The target is an archaeal rRNA small subunit methyltransferase F RNA-binding PUA-like domain-containing protein.

Target sequence: MPNSRNKAKKYLEERFGVETKELTLKEISGDFWLTSSEESNLEFETEGIRAVRVMDIGLKPTTYLLQLLDDEISRNVIEVNEKEMKTLEEGGMIQRTMGKKGYIALKFQGRVIGCGLYKDELVSSRIPEGRMKELVDSF

Starting minibinder: MKRNSLLFHPIYVRSLKNRFKYIDIKKDLRSGKISLEEALEKLKEIVKEEGLKESAAVEDMREVAKQ

The two are predicted to dock like this:
Amino acid sequence: MPNSRNKAKKYLEERFGVETKELTLKEISGDFWLTSSEESNLEFETEGIRAVRVMDIGLKPTTYLLQLLDDEISRNVIEVNEKEMKTLEEGGMIQRTMGKKGYIALKFQGRVIGCGLYKDELVSSRIPEGRMKELVDSF
Amino acid sequence: MKRNSLLFHPIYVRSLKNRFKYIDIKKDLRSGKISLEEALEKLKEIVKEEGLKESAAVEDMREVAKQ
Repeated sequence: MPNSRNKAKKYLEERFGVETKELTLKEISGDFWLTSSEESNLEFETEGIRAVRVMDIGLKPTTYLLQLLDDEISRNVIEVNEKEMKTLEEGGMIQRTMGKKGYIALKFQGRVIGCGLYKDELVSSRIPEGRMKELVDSF
Repeated sequence: MKRNSLLFHPIYVRSLKNRFKYIDIKKDLRSGKISLEEALEKLKEIVKEEGLKESAAVEDMREVAKQ
């Protein structure tokens, strides 16, 4: 059986097309955290970012991770326009035809802004509500 | 070896505005739009505002400049 760290790396490679060789992932309290080095003072809860969450229904990338990966994401990423951004901010959905259902990366004006969810030809934002408002205000 | 990853260096750019600025600086340096000296100058404000370890952020930009 692969260890849980390999599972998170495999997920990122298969779902988002990113190279994970240079990623240092540490399992902390059931989730996977990305750190800046292999040397670990993991007793510091603020060392690194939460990168992949283990949800009841599977693995989920954090918006922060997707933003940091940015242009390295080559699969399951879509560009949204200003009208679509407003729809997503309001909690609505936009229509798209994509491949397999699941979490996706949302791009706005050439930047990955966060996590979305694709299901049944609809895309919704999975960006936390407070962060979504901050995003809209910064453009 | 690092490719175009932000993950070797300060991953604690917590403000969304500064996170995008940092990403943009790396992109501009990689594409040749700005020099290493210009990138390091732009980086200073982010390092100060975010409380980053300057040496790590500088090392990241130097690696970008080498390709």

Every structure and binding outcome here is computed, and none is measured.

What does F8Y/D24Y do to the starting binder?

Prediction: It comes out behind, so the start remains the template, the best design so far. Binder Asp24 forms a salt bridge with target Arg111, while Phe8 only grazes target Ser36. The variant has no reliable placement, perhaps because tyrosine cannot supply the negative charge.

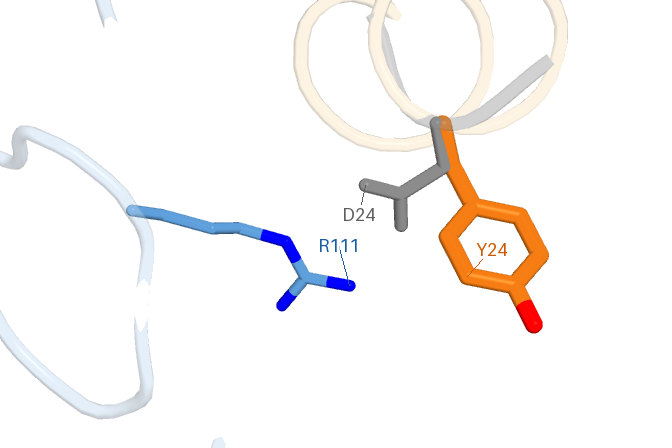
D24Y is overlaid on the earlier pose near target Arg111, with the old side chain gray, the new one orange and target residues blue. Throughout, dashed lines are the polar contacts of just the one model drawn; the text counts only contacts that most of the models share.

How does E59K/D60S, in the binder's third helix, compare?

Prediction: It is predicted to bind far more tightly and becomes the template. Neither position holds a steady target contact before or after, but the pose shifts. Binder Pro10 gains a backbone hydrogen bond with target Gly48 and packing against Ile49, and the binder's Arg14 backbone bonds to target Arg131. Binder Leu6 leaves target Leu68. Removing two acidic side chains presumably acts indirectly, through overall charge or the fold.

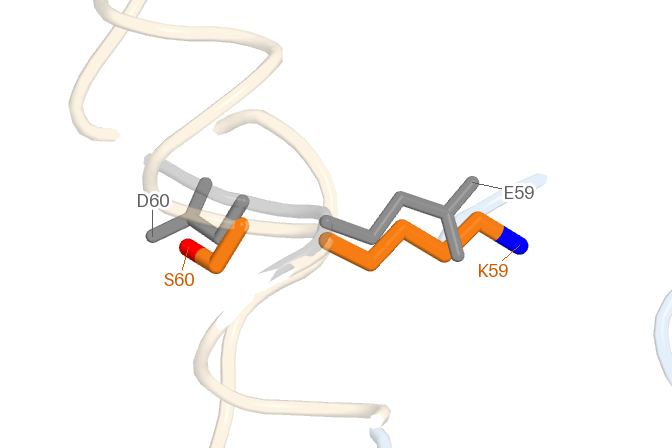
E59K/D60S is shown with the old binder overlaid on the new pose and no target residue near enough to draw.

What follows from H9R/R14K in the binder's N-terminal loop?

Prediction: The pair comes out ahead and is carried forward. Binder His9 rests against target Ser36, and Arg9 keeps that contact while adding a hydrogen bond. Binder Lys14 retains the backbone bond to target Arg131. Arginine's longer reach may explain the gain, though neither substitution is tested alone.

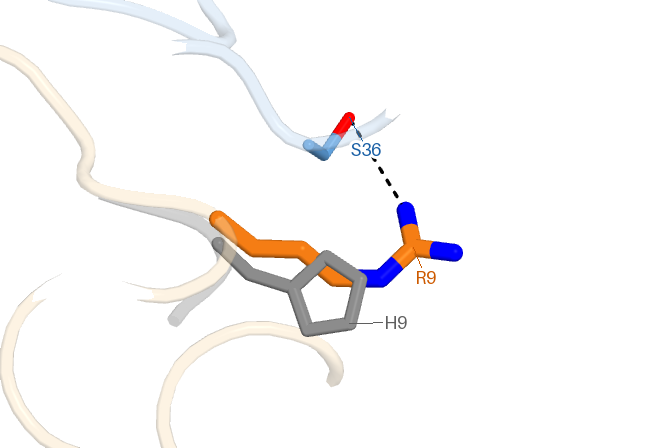
H9R is shown beside target Ser36.

What if the template takes S15Q/R19E?

Prediction: Modelled binding is far weaker, and the pair is dropped. Binder Arg19, in the first helix, lies against target Tyr64 and hydrogen-bonds to Gln67, whereas binder Ser15 only skims target Arg131 and Glu134. Glutamate might seem suited to the nearby Arg131, yet no dependable pose emerges. Arginine's length and hydrogen bonding may matter more than relieving charge repulsion.

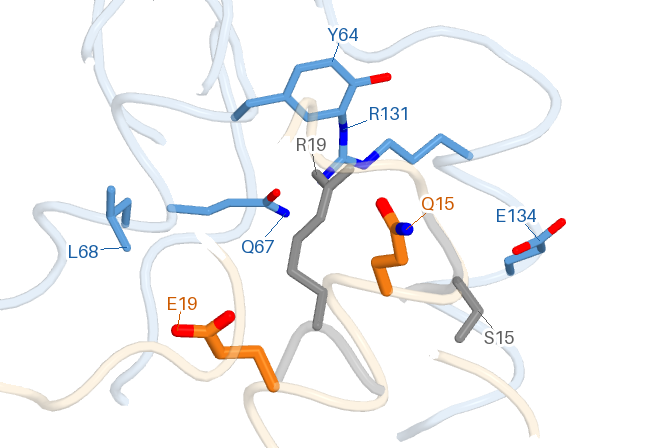
S15Q/R19E appears with target Tyr64, Gln67, Leu68, Arg131 and Glu134.

How does K2V/R3V, at the binder's N-terminus, fare?

Prediction: It falls behind the template. Binder position 2 has no stable contact with either side chain, and position 3 just brushes target Glu72 in both designs. Elsewhere, binder Arg30 loses its salt bridge to that glutamate, so the cost may be indirect.

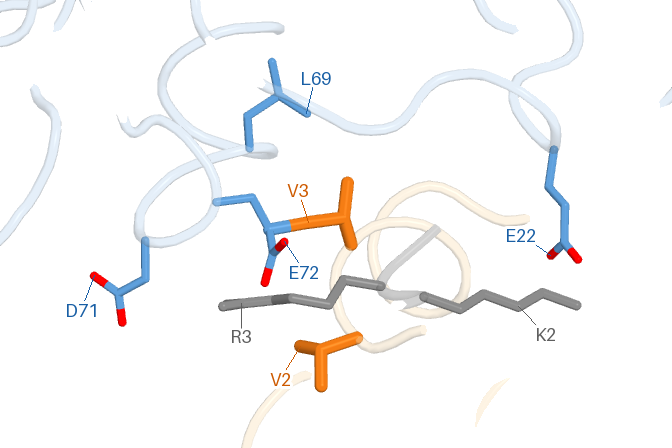
K2V/R3V appears with target Glu22, Leu69, Asp71 and Glu72.

What is the effect of L7V/I11E in the binder's loop?

Prediction: The variant is predicted to bind much more weakly and is set aside. Binder Leu7 sits against target Leu23, Leu34, Leu68 and Leu69, and the binder's Ile11 backbone hydrogen-bonds to target Tyr64. The variant cannot be placed with confidence. Shortening one nonpolar side chain and charging another could each unsettle the loop.

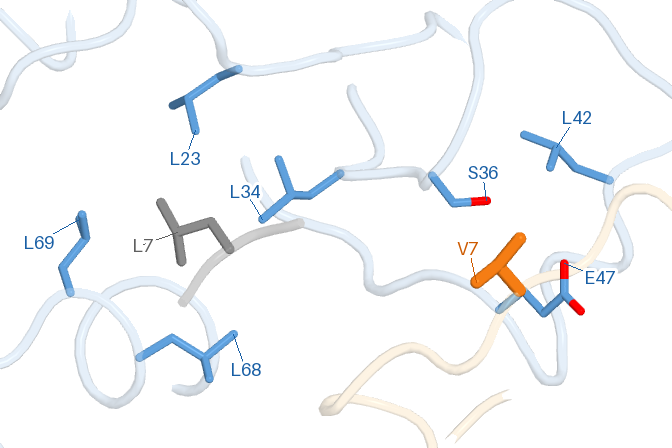
L7V is overlaid on the earlier pose among target residues including Leu23, Leu34, Leu68 and Leu69.

Where does K14F/R19P rank?

Prediction: It comes out far behind, with no trustworthy pose, and the template stands. Binder Lys14 bonds to target Arg131 through its backbone, which phenylalanine could in principle also do. Proline at binder position 19 removes the side chain that meets target Tyr64 and Gln67, and may also distort the first helix.

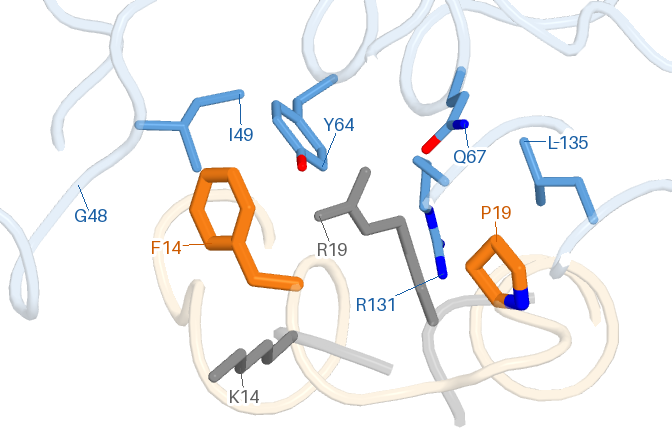
K14F/R19P is shown with target residues including Tyr64, Gln67 and Arg131.

What happens with K17Y/F20N in the binder's first helix?

Prediction: Much weaker binding is expected, so neither substitution is kept. Binder Lys17 hardly reaches target Glu134, but Phe20 nestles against target Gln67, Arg111 and Leu135. Small, polar asparagine probably cannot cover that surface as a ring does, which may be why the variant finds no settled position.

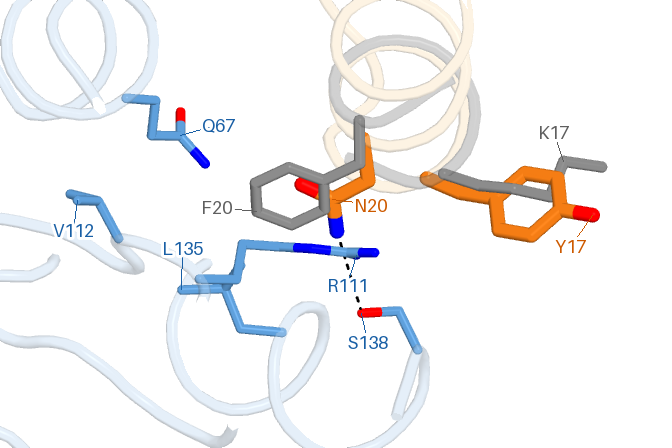
K17Y/F20N appears with target Gln67, Arg111, Val112, Leu135 and Ser138.

How does the binder respond to L7V/Y22L?

Prediction: This step comes out behind and is not retained. Binder Val7 meets the same target leucines as Leu7, while Leu22 loses the faint contact of Tyr22 with target Tyr64 and Leu68. Either could account for the decline. Because a pose survives with Val7 here, I11E looks the likelier source of the larger loss in L7V/I11E.

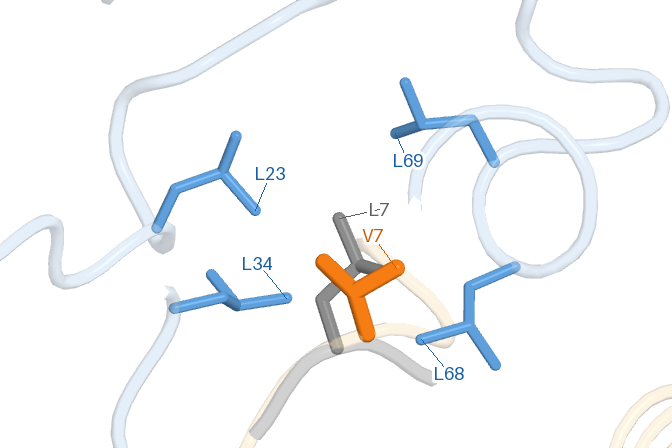
L7V is shown with target Leu23, Leu34, Leu68 and Leu69.

What about F8L/F20L, which swaps two binder rings for leucines?

Prediction: It is predicted to bind far more weakly, leaving the template unchanged. Binder Phe8 lies against target Glu22, and Phe20 against target Gln67, Arg111 and Leu135. With leucines the placement becomes uncertain, suggesting that at least one site needs a ring's size or shape as well as its hydrophobicity.

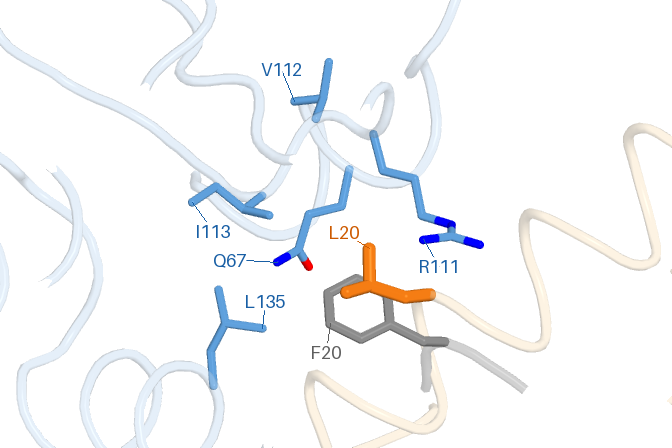
F20L appears with target Gln67, Arg111, Val112, Ile113 and Leu135.

What does K2R/I23T bring?

Prediction: The pair lands far behind and is discarded. Binder Lys2 has no regular partner, whereas Ile23, in the first helix, presses against target Gln67 and Leu68. Threonine is smaller and brings a hydroxyl to that packing site, a plausible reason why the variant lacks a clear pose.

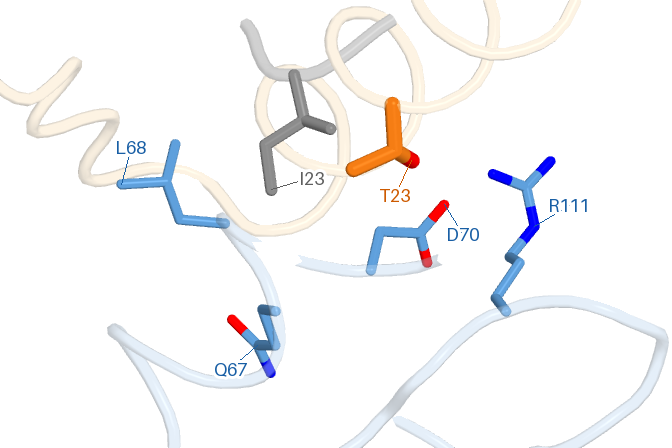
I23T is shown with target Gln67, Leu68, Asp70 and Arg111.

How does S15Y/I23L compare with the template?

Prediction: Computed binding is much weaker, no reliable pose is found, and the template stays. Leucine is as nonpolar as binder Ile23 but branches differently, so it may fit target Gln67 and Leu68 poorly. Alternatively, tyrosine may crowd the spot where the binder's small Ser15 skims target Arg131 and Glu134.

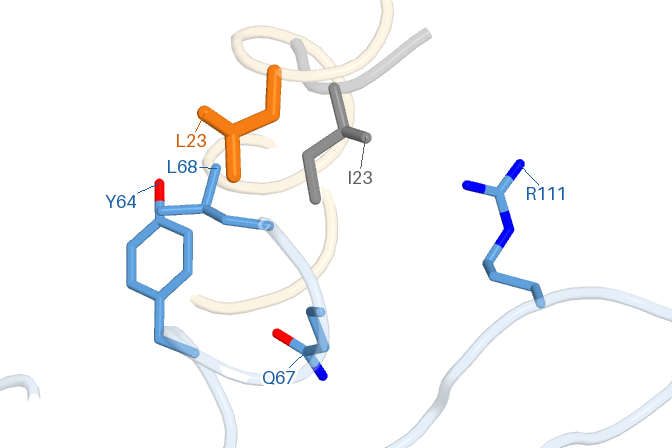
I23L is overlaid on the earlier pose near target Tyr64, Gln67, Leu68 and Arg111.

What comes of K14R/D24I?

Prediction: It comes out far behind, without a convincing placement, and is dropped. Arginine at binder position 14 has already made the same backbone bond to target Arg131 as lysine. Suspicion therefore falls on Ile24, which cannot reproduce the salt bridge from binder Asp24 to target Arg111, a reading consistent with F8Y/D24Y.

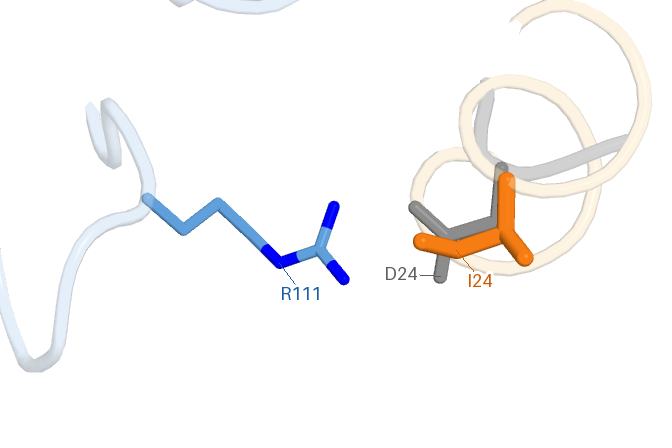
D24I is overlaid on the earlier pose beside target Arg111.

What if the binder carries I11V/L16K?

Prediction: It is expected to bind much more weakly and is not adopted. Binder Leu16, in the first helix, lies against target Arg131, Glu134 and Leu135, with a backbone hydrogen bond to Glu134. The variant's pose is unresolved, but lysine would bring a positive charge near that arginine and leucine, probably a poor match. Valine could in principle preserve the binder's Ile11 backbone bond to target Tyr64, though its effect is not isolated.

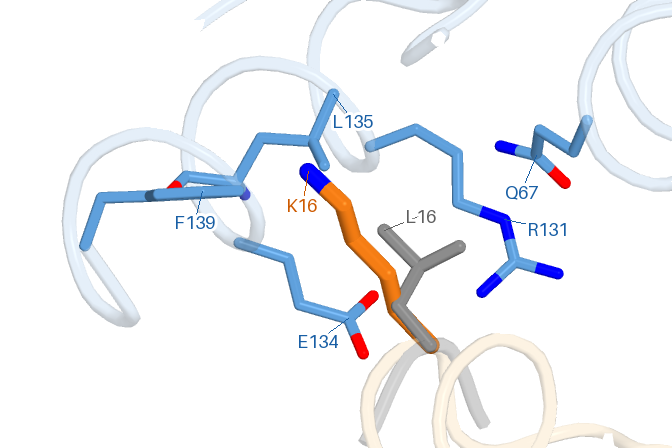
L16K is overlaid on the earlier pose with target Gln67, Arg131, Glu134, Leu135 and Phe139.

How does Y12F/K26V fare?

Prediction: It is predicted to bind more tightly and becomes the template. Binder Tyr12 touches target Ile49 and Tyr64, while Phe12 keeps only Tyr64. Binder position 26, in the first helix, has no lasting contact either way. The loop's contacts rearrange: binder Leu7 exchanges target Leu23, Leu34 and Leu68 for Glu22, binder Leu6 picks up target Leu23, and binder Phe8 reaches target Leu68. These trades do not clearly explain the gain.

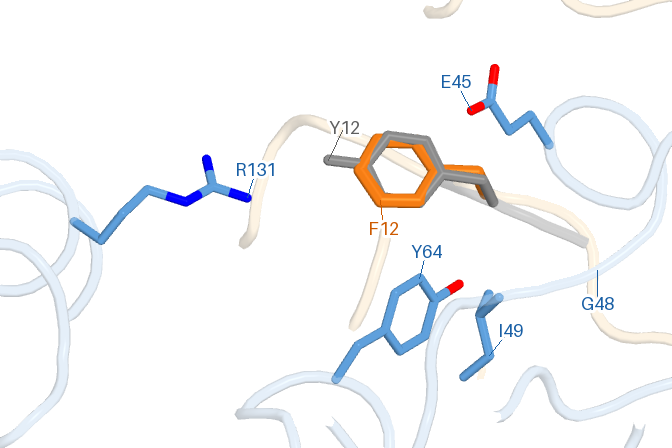
Y12F appears with target Glu45, Gly48, Ile49, Tyr64 and Arg131.

What does R9F/R19P do to this template?

Prediction: The variant falls far behind and is set aside. Binder Arg9 by now lies along target Thr35, Glu47 and Gly48 and forms a salt bridge with Glu47, whereas Phe9 merely grazes target Ile49. Binder Pro19 meets target Leu135 in place of Tyr64 and Gln67. The pose shifts, breaking the backbone bonds from binder Pro10 and Ile11 to target Gly48 and Tyr64. New contacts, such as binder Lys14 against target Tyr64, apparently do not compensate.

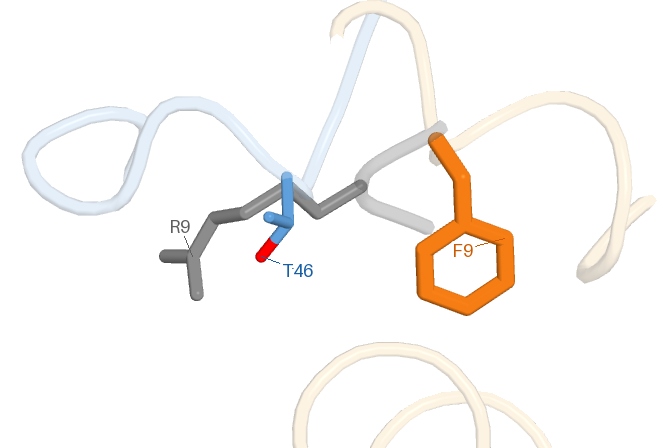
R9F is shown near target Thr46, with the old binder overlaid on the new pose.

Where does I11K/Y22H stand?

Prediction: Its modelled binding is far weaker, so the template is retained. Binder His22 hydrogen-bonds to and rests on target Tyr64, which binder Tyr22 scarcely reaches. However, the binder sits in a different pose, and its Lys11 has no consistent contact, losing the backbone bond to target Tyr64. A charged side chain here may disturb how the loop lies.

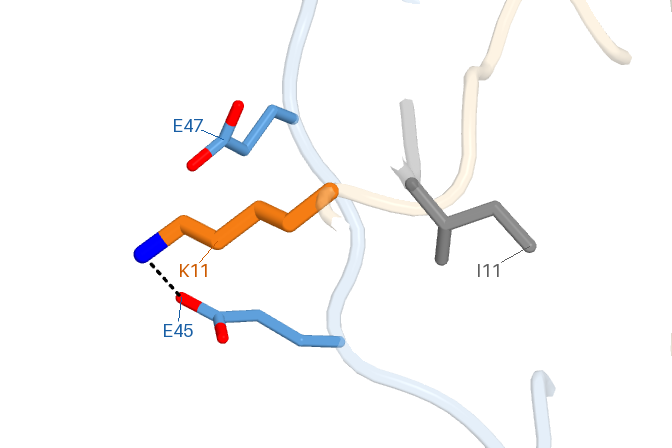
I11K is shown near target Glu45 and Glu47, with the old binder overlaid on the new pose.

What is the result of F12Y/L16F?

Prediction: The pair comes out ahead and is carried forward. The binder's restored Tyr12 contacts target Tyr64, as Phe12 does. Binder Phe16 keeps leucine's contacts with target Arg131, Glu134 and Leu135, including the backbone bond, and also reaches Gln67. The larger ring may fill this site better, although the step does not separate the substitutions.

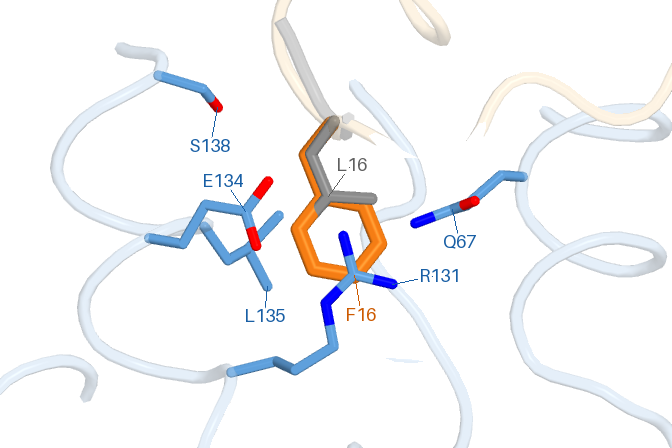
L16F appears with target Gln67, Arg131, Glu134, Leu135 and Ser138.

Which design ranks highest overall?

The binder carrying H9R/R14K/L16F/K26V/E59K/D60S is predicted to bind far more tightly than the start, with a confidently modelled interface.

Its sequence: MKRNSLLFRPIYVKSFKNRFKYIDIVKDLRSGKISLEEALEKLKEIVKEEGLKESAAVKSMREVAKQ

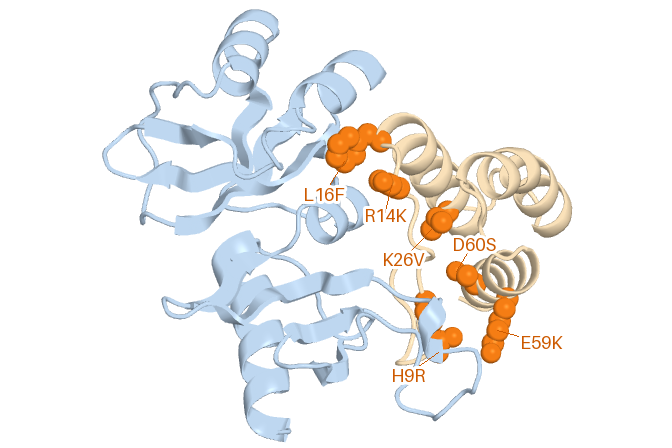
The whole final complex shows the target in pale blue and the binder in pale orange, with side chains that differ from the start as orange spheres.

What does this target want from a binder?

The predictions favor a first helix with closely fitting nonpolar side chains. Binder Phe16 and Phe20 share target Gln67 and Leu135, with Phe20 extending to target Ile113 and Phe139, while binder Ile23 meets target Gln67 and Leu68. Polar contacts surround them: binder Arg19 hydrogen-bonds to target Gln67, and binder Asp24, Lys27 and Arg30 pair with target Arg111, Asp70 and Glu22, respectively.

In the binder's loop, they favor Arg9 opposite target Glu47, nonpolar residues at positions 7, 8, 10 and 11, and a ring at 12. Backbone bonds run from binder Ile11 and Val13 to target Tyr64, and from binder Lys14 to target Arg131. Without steady contacts of their own, binder Lys59 and Ser60 are together strongly preferred to the acidic pair.

Since every step pairs two substitutions, cautions about single positions are inferences. In the binder, the predictions argue against a charge at 11, lysine at 16, glutamate or proline at 19, a smaller side chain at 20, threonine or leucine at 23, and losing the negative charge at 24.